Mutating a nanobody against a SnoaL-like domain-containing protein

The target was a SnoaL-like domain-containing protein from Actinomycetes.

Target sequence: MTIQEARRRLEQYFAEHPPALSGQLYIGSEWWEDADDYLPYWGAREYIVDGRLEFNRMDNLAIFIDKRTGEVRREYFTPNFDKIAGMTRVDAPDA

Starting nanobody, numbered sequentially along the chain: QVQLVETGGGLVQPGGSLKLSCAASGSTSLINRMGWYRQAPGKQRELVATMSSRLIPYSEDSVKGRFTISRDNAKNTVYLQMNSLKPEDTAVYYCNAILKFDSTLHYWGQGTQVTVSS

A model of the two together, with the target as the first chain:
């Protein structure tokens, strides 16, 4: 699947599974990828865009989107650090 | 892994200036915020200033107008320009980095001593 299809898949996922955020959901244009997955950057707009530290997420979850199936997987960041550190940055602009 | 190396600490008279630098290496594309904390003897480590990868600054009220944070994303380096230094600013200054995907995970430098005395 393309990165724009993955962005739409993530938007649908969050509509069905609203994240526990203090603030407005923001899906950034800065993503990461490897051979198998996309990794979005997301969180509260107030934290990511405006720099308001009190809106920081209080979890360590990463969301992977499978490039073949579109499956959305929630995983802990720490066990996946080596995978994530090896991923390549990719742009996912809002269409 | 992210590694942080601070430079620029030292001894300075009240009213003087210092510029701290912190260079990051390793998984630097994962860094969201870089900044500075300080710890005075007998006190808890406290935030001084931080800057996001989008160059959005934050500074504590006690240092606003005297300290300026800046960041060079191409060099993965954050700076703290400290002016009008007071004896109360004496502390070990620690560089800090926070990642994009787990903001509860902090990386720390070894610290650099800033001493403000006559």
């Amino acid at each position: 699947m393309t990165i724009q299809e993955a962005r739409r898949r993530l938007e649908q996922y969050f509509a069905e599974h609203p994240p526990a955020l203090s603030g407005q959901l923001y899906i950034g244009s800065e993503w990461w990828e490897d051979a198998d997955d996309y990794l979005p950057y997301w969180g509260a707009r107030e934290y990511i865009v405006d720099g308001r530290l009190e809106f920081n997420r209080m979890d360590n979850l990463a969301i992977f989107i499978d490039k073949r199936t579109g499956e959305v997987r929630r995983e802990y960041f720490t066990p996946n650090f080596d995978k994530i550190a090896g991923m390549t940055r990719v742009d996912a602009p809002d269409a | 892994q992210v590694q942080l190396v601070e430079t620029g600490g030292g001894l300075v008279q009240p009213g003087g200036s210092l510029k701290l630098s912190c260079a990051a290496s390793g998984s630097t594309s994962l860094i969201n915020r870089m900044g500075w904390y300080r710890q005075a003897p007998g006190k808890q480590r406290e935030l001084v200033a931080t800057m996001s990868s989008r160059l959005i600054p934050y500074s504590e009220d006690s240092v606003k107008g005297r300290f300026t944070i800046s960041r060079d994303n191409a060099k993965n380096t954050v700076y703290l320009q400290m002016n009008s230094l007071k004896p109360e600013d004496t502390a070990v200054y620690y560089c800090n980095a926070i990642l994009k995907f787990d903001s509860t995970l902090h990386y720390w430098g070894q610290g650099t001593q800033v001493t403000v005395s006559s």

All structures and binding outcomes here are computed predictions, and none was checked by experiment.

The first round made L30Y in the nanobody's CDR1, where Leu30 rested against the target's Phe81, Ile84 and Ala85. The mutant was a poorer predicted binder and could not be placed reliably on the target, so the starting design remained the current lead. A rigid aromatic ring may fit this hydrophobic helical patch less well than leucine does.

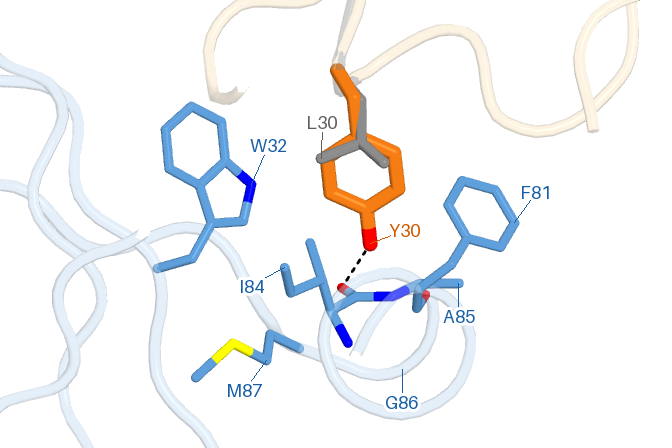
L30Y near the target's Phe81, Ile84 and Ala85, with the old side chain gray, the new one orange and target residues blue. In every panel, a dashed line is a polar contact in that particular model; some don't hold up in repeat predictions, and the text doesn't count them.

Round two tried Y58W in CDR2, where Tyr58 lay against the target's Leu53. Predicted affinity was essentially unchanged, and the mutation was set aside. Tryptophan touched the same leucine and found no new partner, so its extra surface apparently went unused.

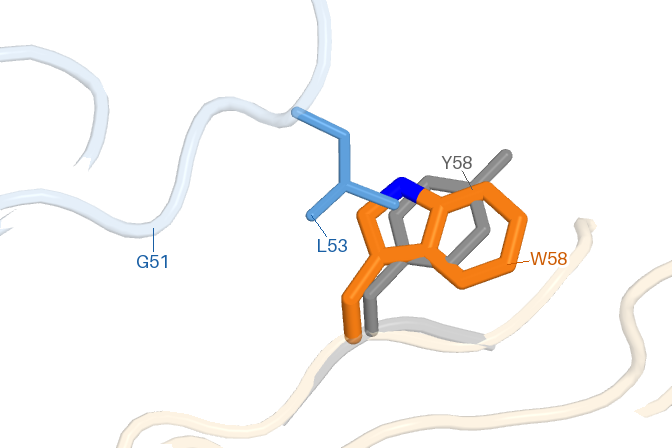
Y58W beside the target's Gly51 and Leu53.

Round three paired S29N in CDR1 with F101V in CDR3. Ser29 only grazed the target's Trp32, whereas Phe101 sat among its Trp32, Leu39, Tyr41, Phe77 and Ile84. The pair brought a large predicted loss and was dropped. No dependable bound structure emerged. F101V is the likelier cause, since valine cannot fill the space of a phenyl ring in that largely aromatic pocket, but neither mutation was tested alone.

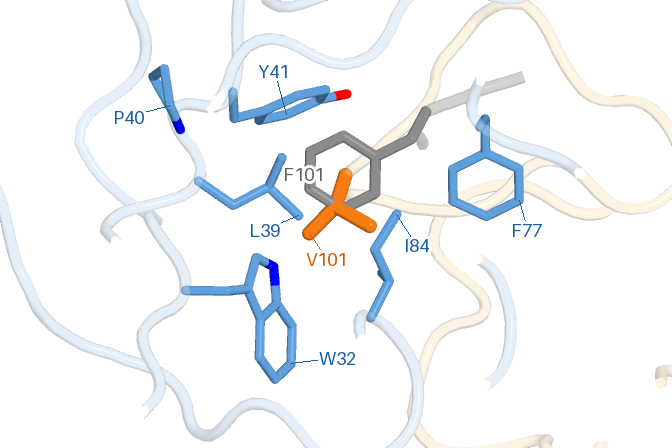
F101V among the target's Trp32, Leu39, Tyr41, Phe77 and Ile84.

Round four made L30N, replacing the leucine that met the target's Phe81, Ile84 and Ala85. This was computed to be strongly unfavorable and was discarded. The binding geometry again became uncertain. Asparagine is close to leucine in size but polar, so together with the tyrosine result it suggests that the patch selects for both shape and nonpolar character.

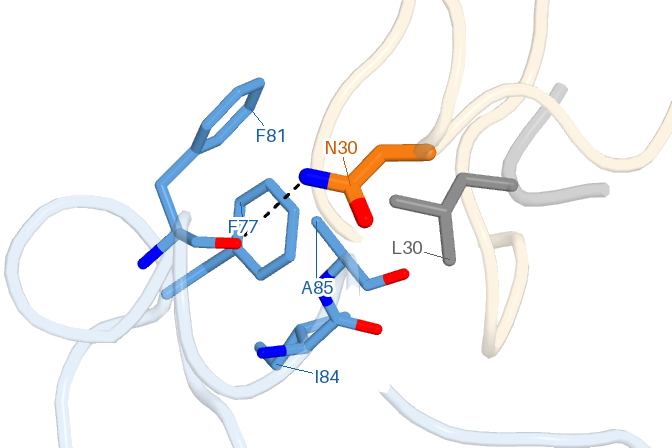
L30N near the target's Phe81, Ile84 and Ala85.

In round five, S52N altered a CDR2 serine that had no consistent contact with the target. The mutation was predicted to strengthen binding, and this design became the current lead. Asn52 hydrogen-bonded to the backbone of the target's Ile48, probably because its amide reached farther than the serine hydroxyl. The nanobody's Arg54 also gained a hydrogen bond to the target's Tyr26 and a contact with Val49.

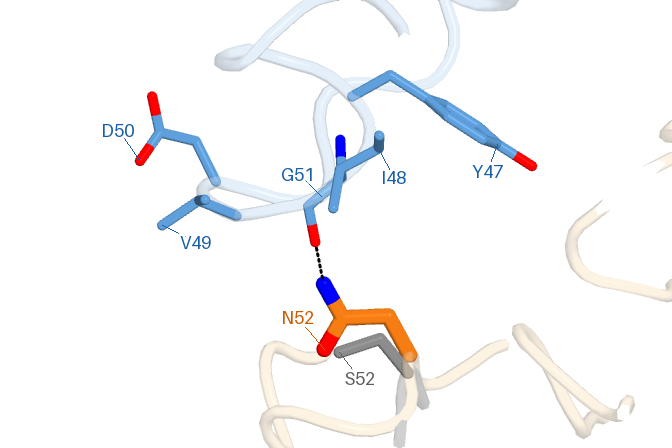
S52N beside the target's Ile48 and Val49.

Round six combined I56T in CDR2 with S103G in CDR3. Ile56 leaned on the target's Asp50, and Ser103 hydrogen-bonded to its Asn56. Predicted affinity was lower, so neither mutation was kept. Thr56 bonded to the backbone of the target's Val49, Gly103 bonded to Asn56 through its own backbone, and the nanobody's Thr104 picked up the target's Met58. These reasonable-looking contacts do not explain the result.

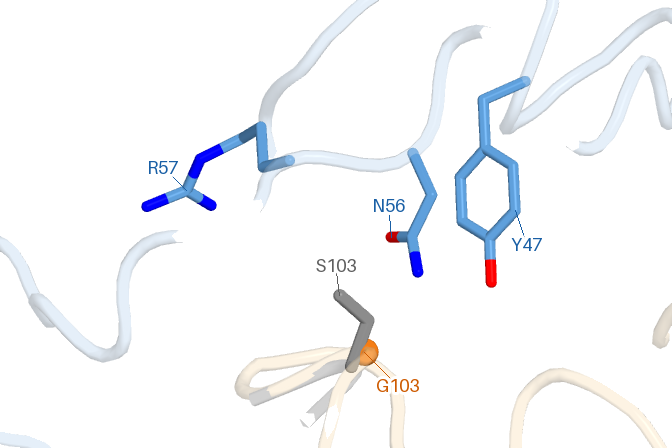
S103G near the target's Tyr47, Asn56 and Arg57.

Round seven tested N32H in CDR1, where Asn32 formed hydrogen bonds with the target's Tyr41 and Tyr47. There was no clear predicted gain or loss, and the current lead stood. Histidine kept the bond to Tyr41 and laid its ring against both tyrosines and Ile48. The added packing may have just offset the lost bond to Tyr47.

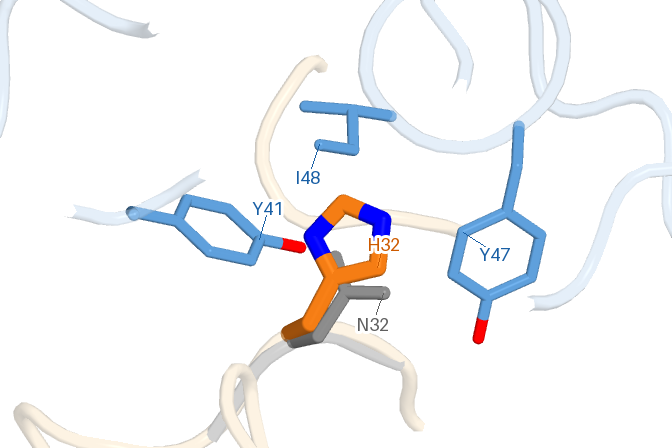
N32H with the target's Tyr41, Tyr47 and Ile48.

Round eight changed the neighboring residue with R33V. Arg33 lay across the target's Tyr47 and Leu53. The mutation was computed to be about neutral and was not adopted. Valine reached the same residues, which suggests that this site used arginine's hydrocarbon portion and had little need of its charge.

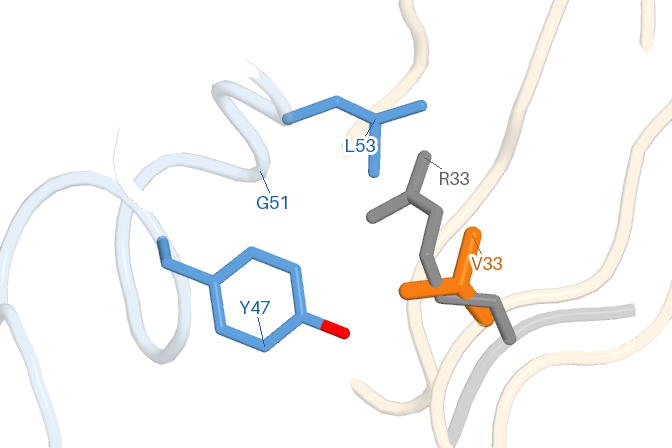
R33V with the target's Tyr47 and Leu53.

Round nine introduced L30F, T50N and K100E, one in each CDR. In the current lead, Leu30 touched the target's Trp32, Phe81, Ile84 and Ala85, and Thr50 touched its Leu53. Lys100 formed a salt bridge with the target's Glu30 while lying along Trp32 and Tyr41. The combination was a far poorer predicted binder and was abandoned. Its position on the target was unresolved, and no single cause was isolated. Glu100 would face a like charge at Glu30, Phe30 would repeat the aromatic bulk of Tyr30, and Asn50 would set an amide against a leucine.

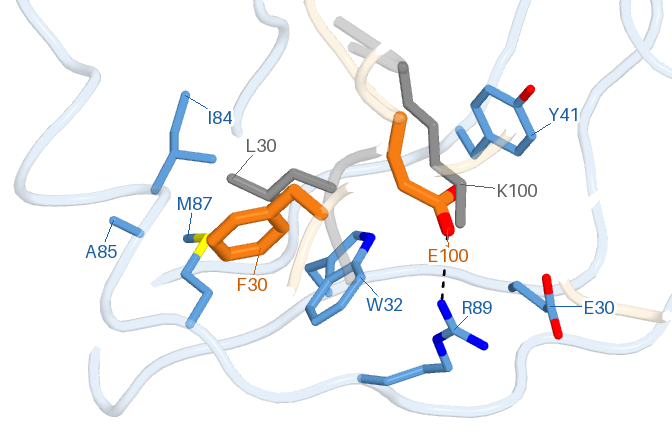
L30F and K100E near the target's Glu30, Trp32, Tyr41, Ile84 and Ala85.

Round ten applied N32H and R33V together, replacing the asparagine bonded to the target's Tyr41 and Tyr47 and the arginine resting on Tyr47 and Leu53. This gave a predicted gain, and both were carried forward. His32 nestled against Tyr41, Tyr47 and Ile48 and hydrogen-bonded to the Ile48 backbone, while Asn52 lost its own bond there. Val33 retained the arginine's contacts. Since each mutation had been neutral alone, the benefit seems to need both, perhaps because the smaller valine let the histidine settle differently.

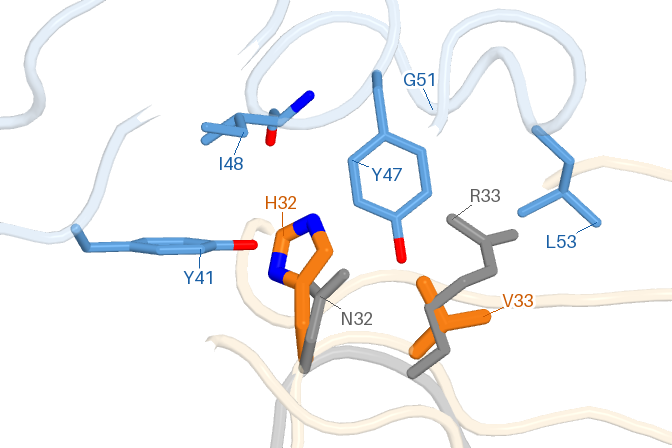
N32H and R33V with the target's Tyr41, Tyr47, Ile48 and Leu53.

Round eleven made T50L, R54W and S103L. Thr50 now only brushed the target's Leu53, Arg54 bonded to Tyr26 and touched Val49, and Ser103 lay against Asn56 while bonding to the Arg57 backbone. The set was predicted to weaken binding greatly, and none of it was retained. Leu50 met Leu53, but the nanobody's Val33 lost that contact. Trp54 kept only Val49, and Leu103 turned to the target's Tyr47. Trading hydrogen bonds for hydrophobic bulk plausibly hurt, though the share of each mutation is unknown.

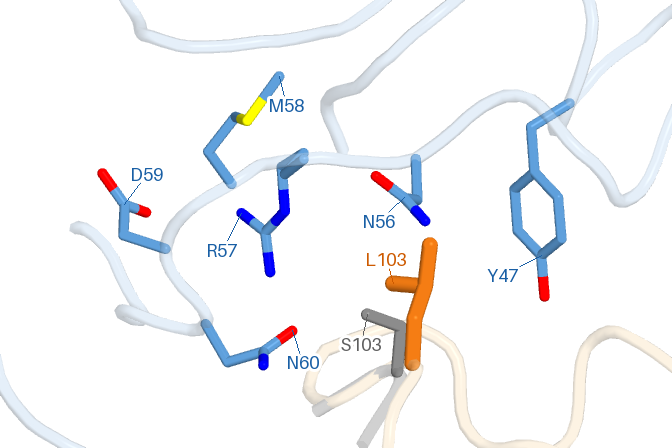
S103L near the target's Tyr47, Asn56 and Arg57.

Round twelve took I56T alone, at the isoleucine touching the target's Asp50. Predicted affinity stayed about level, and the current lead was unchanged. Thr56 kept that contact and bonded to the backbone of the target's Val49, and Asn52 recovered its bond to the Ile48 backbone. The cost of taking polar groups out of water may have canceled the value of these bonds.

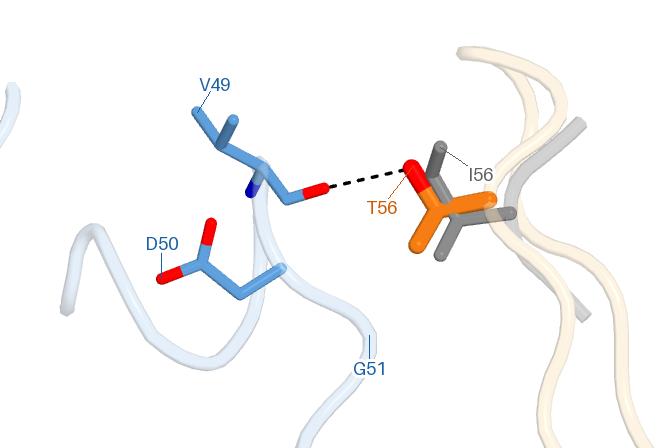
I56T beside the target's Val49 and Asp50.

Round thirteen joined R54Y and I56T with I98V in CDR3. Arg54 engaged the target's Tyr26 and Val49, Ile56 touched Asp50, and Ile98 skimmed Tyr47 and Asn56. The result was a better predicted binder, and all three entered the current lead. Tyr54 gave up the Tyr26 bond and covered the target's Ile48 and Val49, a hydrophobic surface suited to a ring. Thr56 and Asn52 made the same backbone bonds as in round twelve, and Val98 stayed at the fringe of Tyr47. With I56T neutral alone, R54Y is a plausible contributor, but it was not isolated.

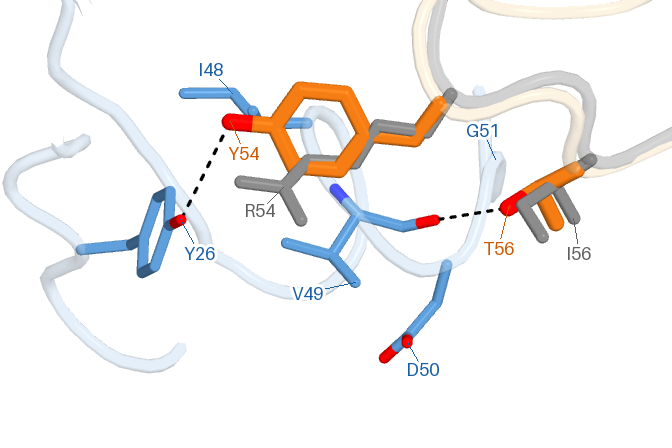
R54Y and I56T with the target's Tyr26, Ile48, Val49 and Asp50.

Round fourteen tried L30G with L99M. Leu30 contacted the target's Ile84 and Ala85, and Leu99 in CDR3 sat against Phe77. The pair was computed to be highly unfavorable and was left behind. Gly30 made only a glancing contact with the target's Trp32, and Met99 had no stable partner. The nanobody's Phe101 also lost the target's Tyr41, and its Asp102 lost Asn60. New contacts from His32 to Tyr41 and Ser103 to Tyr47 evidently did not compensate. The two leucines probably helped to seat their loops, although their effects were not separated.

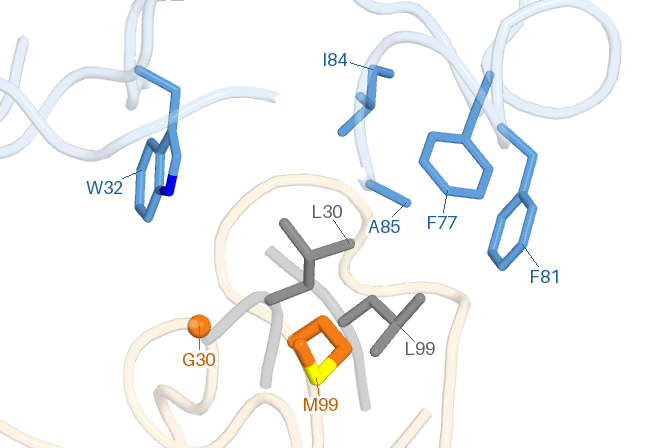
L30G and L99M near the target's Trp32, Phe77, Ile84 and Ala85.

Round fifteen tested S103G alone. Ser103 hydrogen-bonded to the target's Asn56 and to the backbone of Arg57. Predicted affinity was higher, and the glycine joined the current lead. Gly103 bonded to Asn56 through its backbone. Elsewhere, the nanobody's framework Leu47 reached the target's Leu53, Lys100 drew against Glu30, and Tyr54 exchanged its Val49 contact for a hydrogen bond to Glu30. Removing the side chain may have let the nanobody reseat slightly. Glycine had been part of a predicted loss in round six, so its benefit appears to depend on the mutations accumulated since.

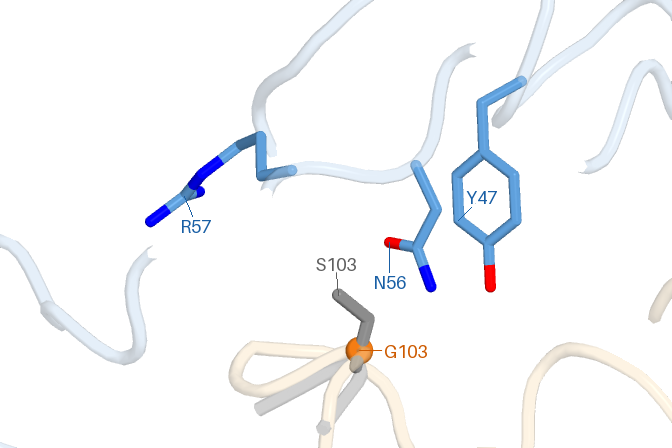
S103G alongside the target's Tyr47, Asn56 and Arg57.

Round sixteen made V98I, reversing an earlier mutation at a residue that lightly touched the target's Tyr47 and Asn56. Predicted binding hardly moved, and valine stayed. Ile98 added only a faint contact with the target's Leu53, which suggests that I98V had mattered little in round thirteen.

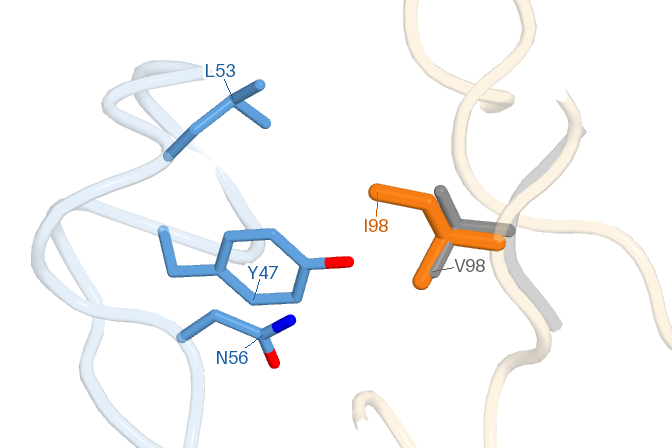
V98I near the target's Tyr47, Leu53 and Asn56.

The best design was therefore the one from round fifteen, carrying N32H, R33V, S52N, R54Y, I56T, I98V and S103G. It was a far better predicted binder than the start, with a confidently modelled interface.

Its sequence: QVQLVETGGGLVQPGGSLKLSCAASGSTSLIHVMGWYRQAPGKQRELVATMNSYLTPYSEDSVKGRFTISRDNAKNTVYLQMNSLKPEDTAVYYCNAVLKFDGTLHYWGQGTQVTVSS

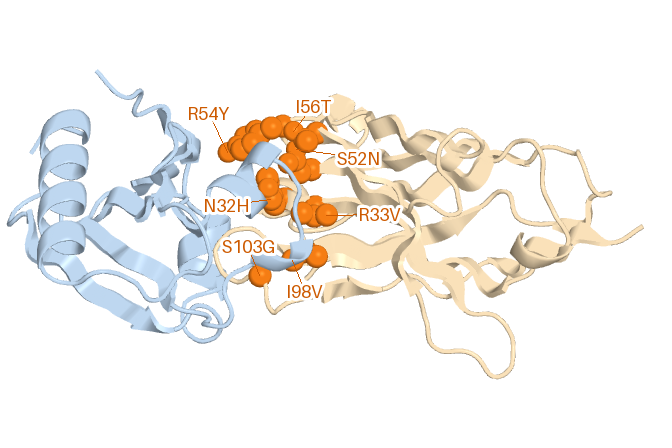
The final complex, with the target pale blue, the nanobody pale orange and side chains that differ from the start shown as orange spheres.

The predictions favor keeping a hydrophobic core: the nanobody's Phe101 in the target's pocket of Trp32, Leu39, Tyr41, Phe77 and Ile84, Leu30 against Phe81 and Ala85, and Leu99 against Phe77, with a positive Lys100 facing Glu30. The evidence is firmest for Leu30, since the others changed only in combinations. Around the target's Tyr47 to Leu53 stretch, they favor histidine at nanobody position 32 paired with a small nonpolar residue at 33, an amide at 52 to reach the target backbone, and probably tyrosine at 54. Threonine at 56 fits but showed no predicted benefit alone, and glycine at 103 was favored once the rest were in place. The modest swaps tried at 58 and 98 made little difference. The predictions argue against aromatic, polar or absent side chains at 30 and, less directly, against a small residue at 101, an acid at 100, and added hydrophobic bulk at 50, 54 and 103 together.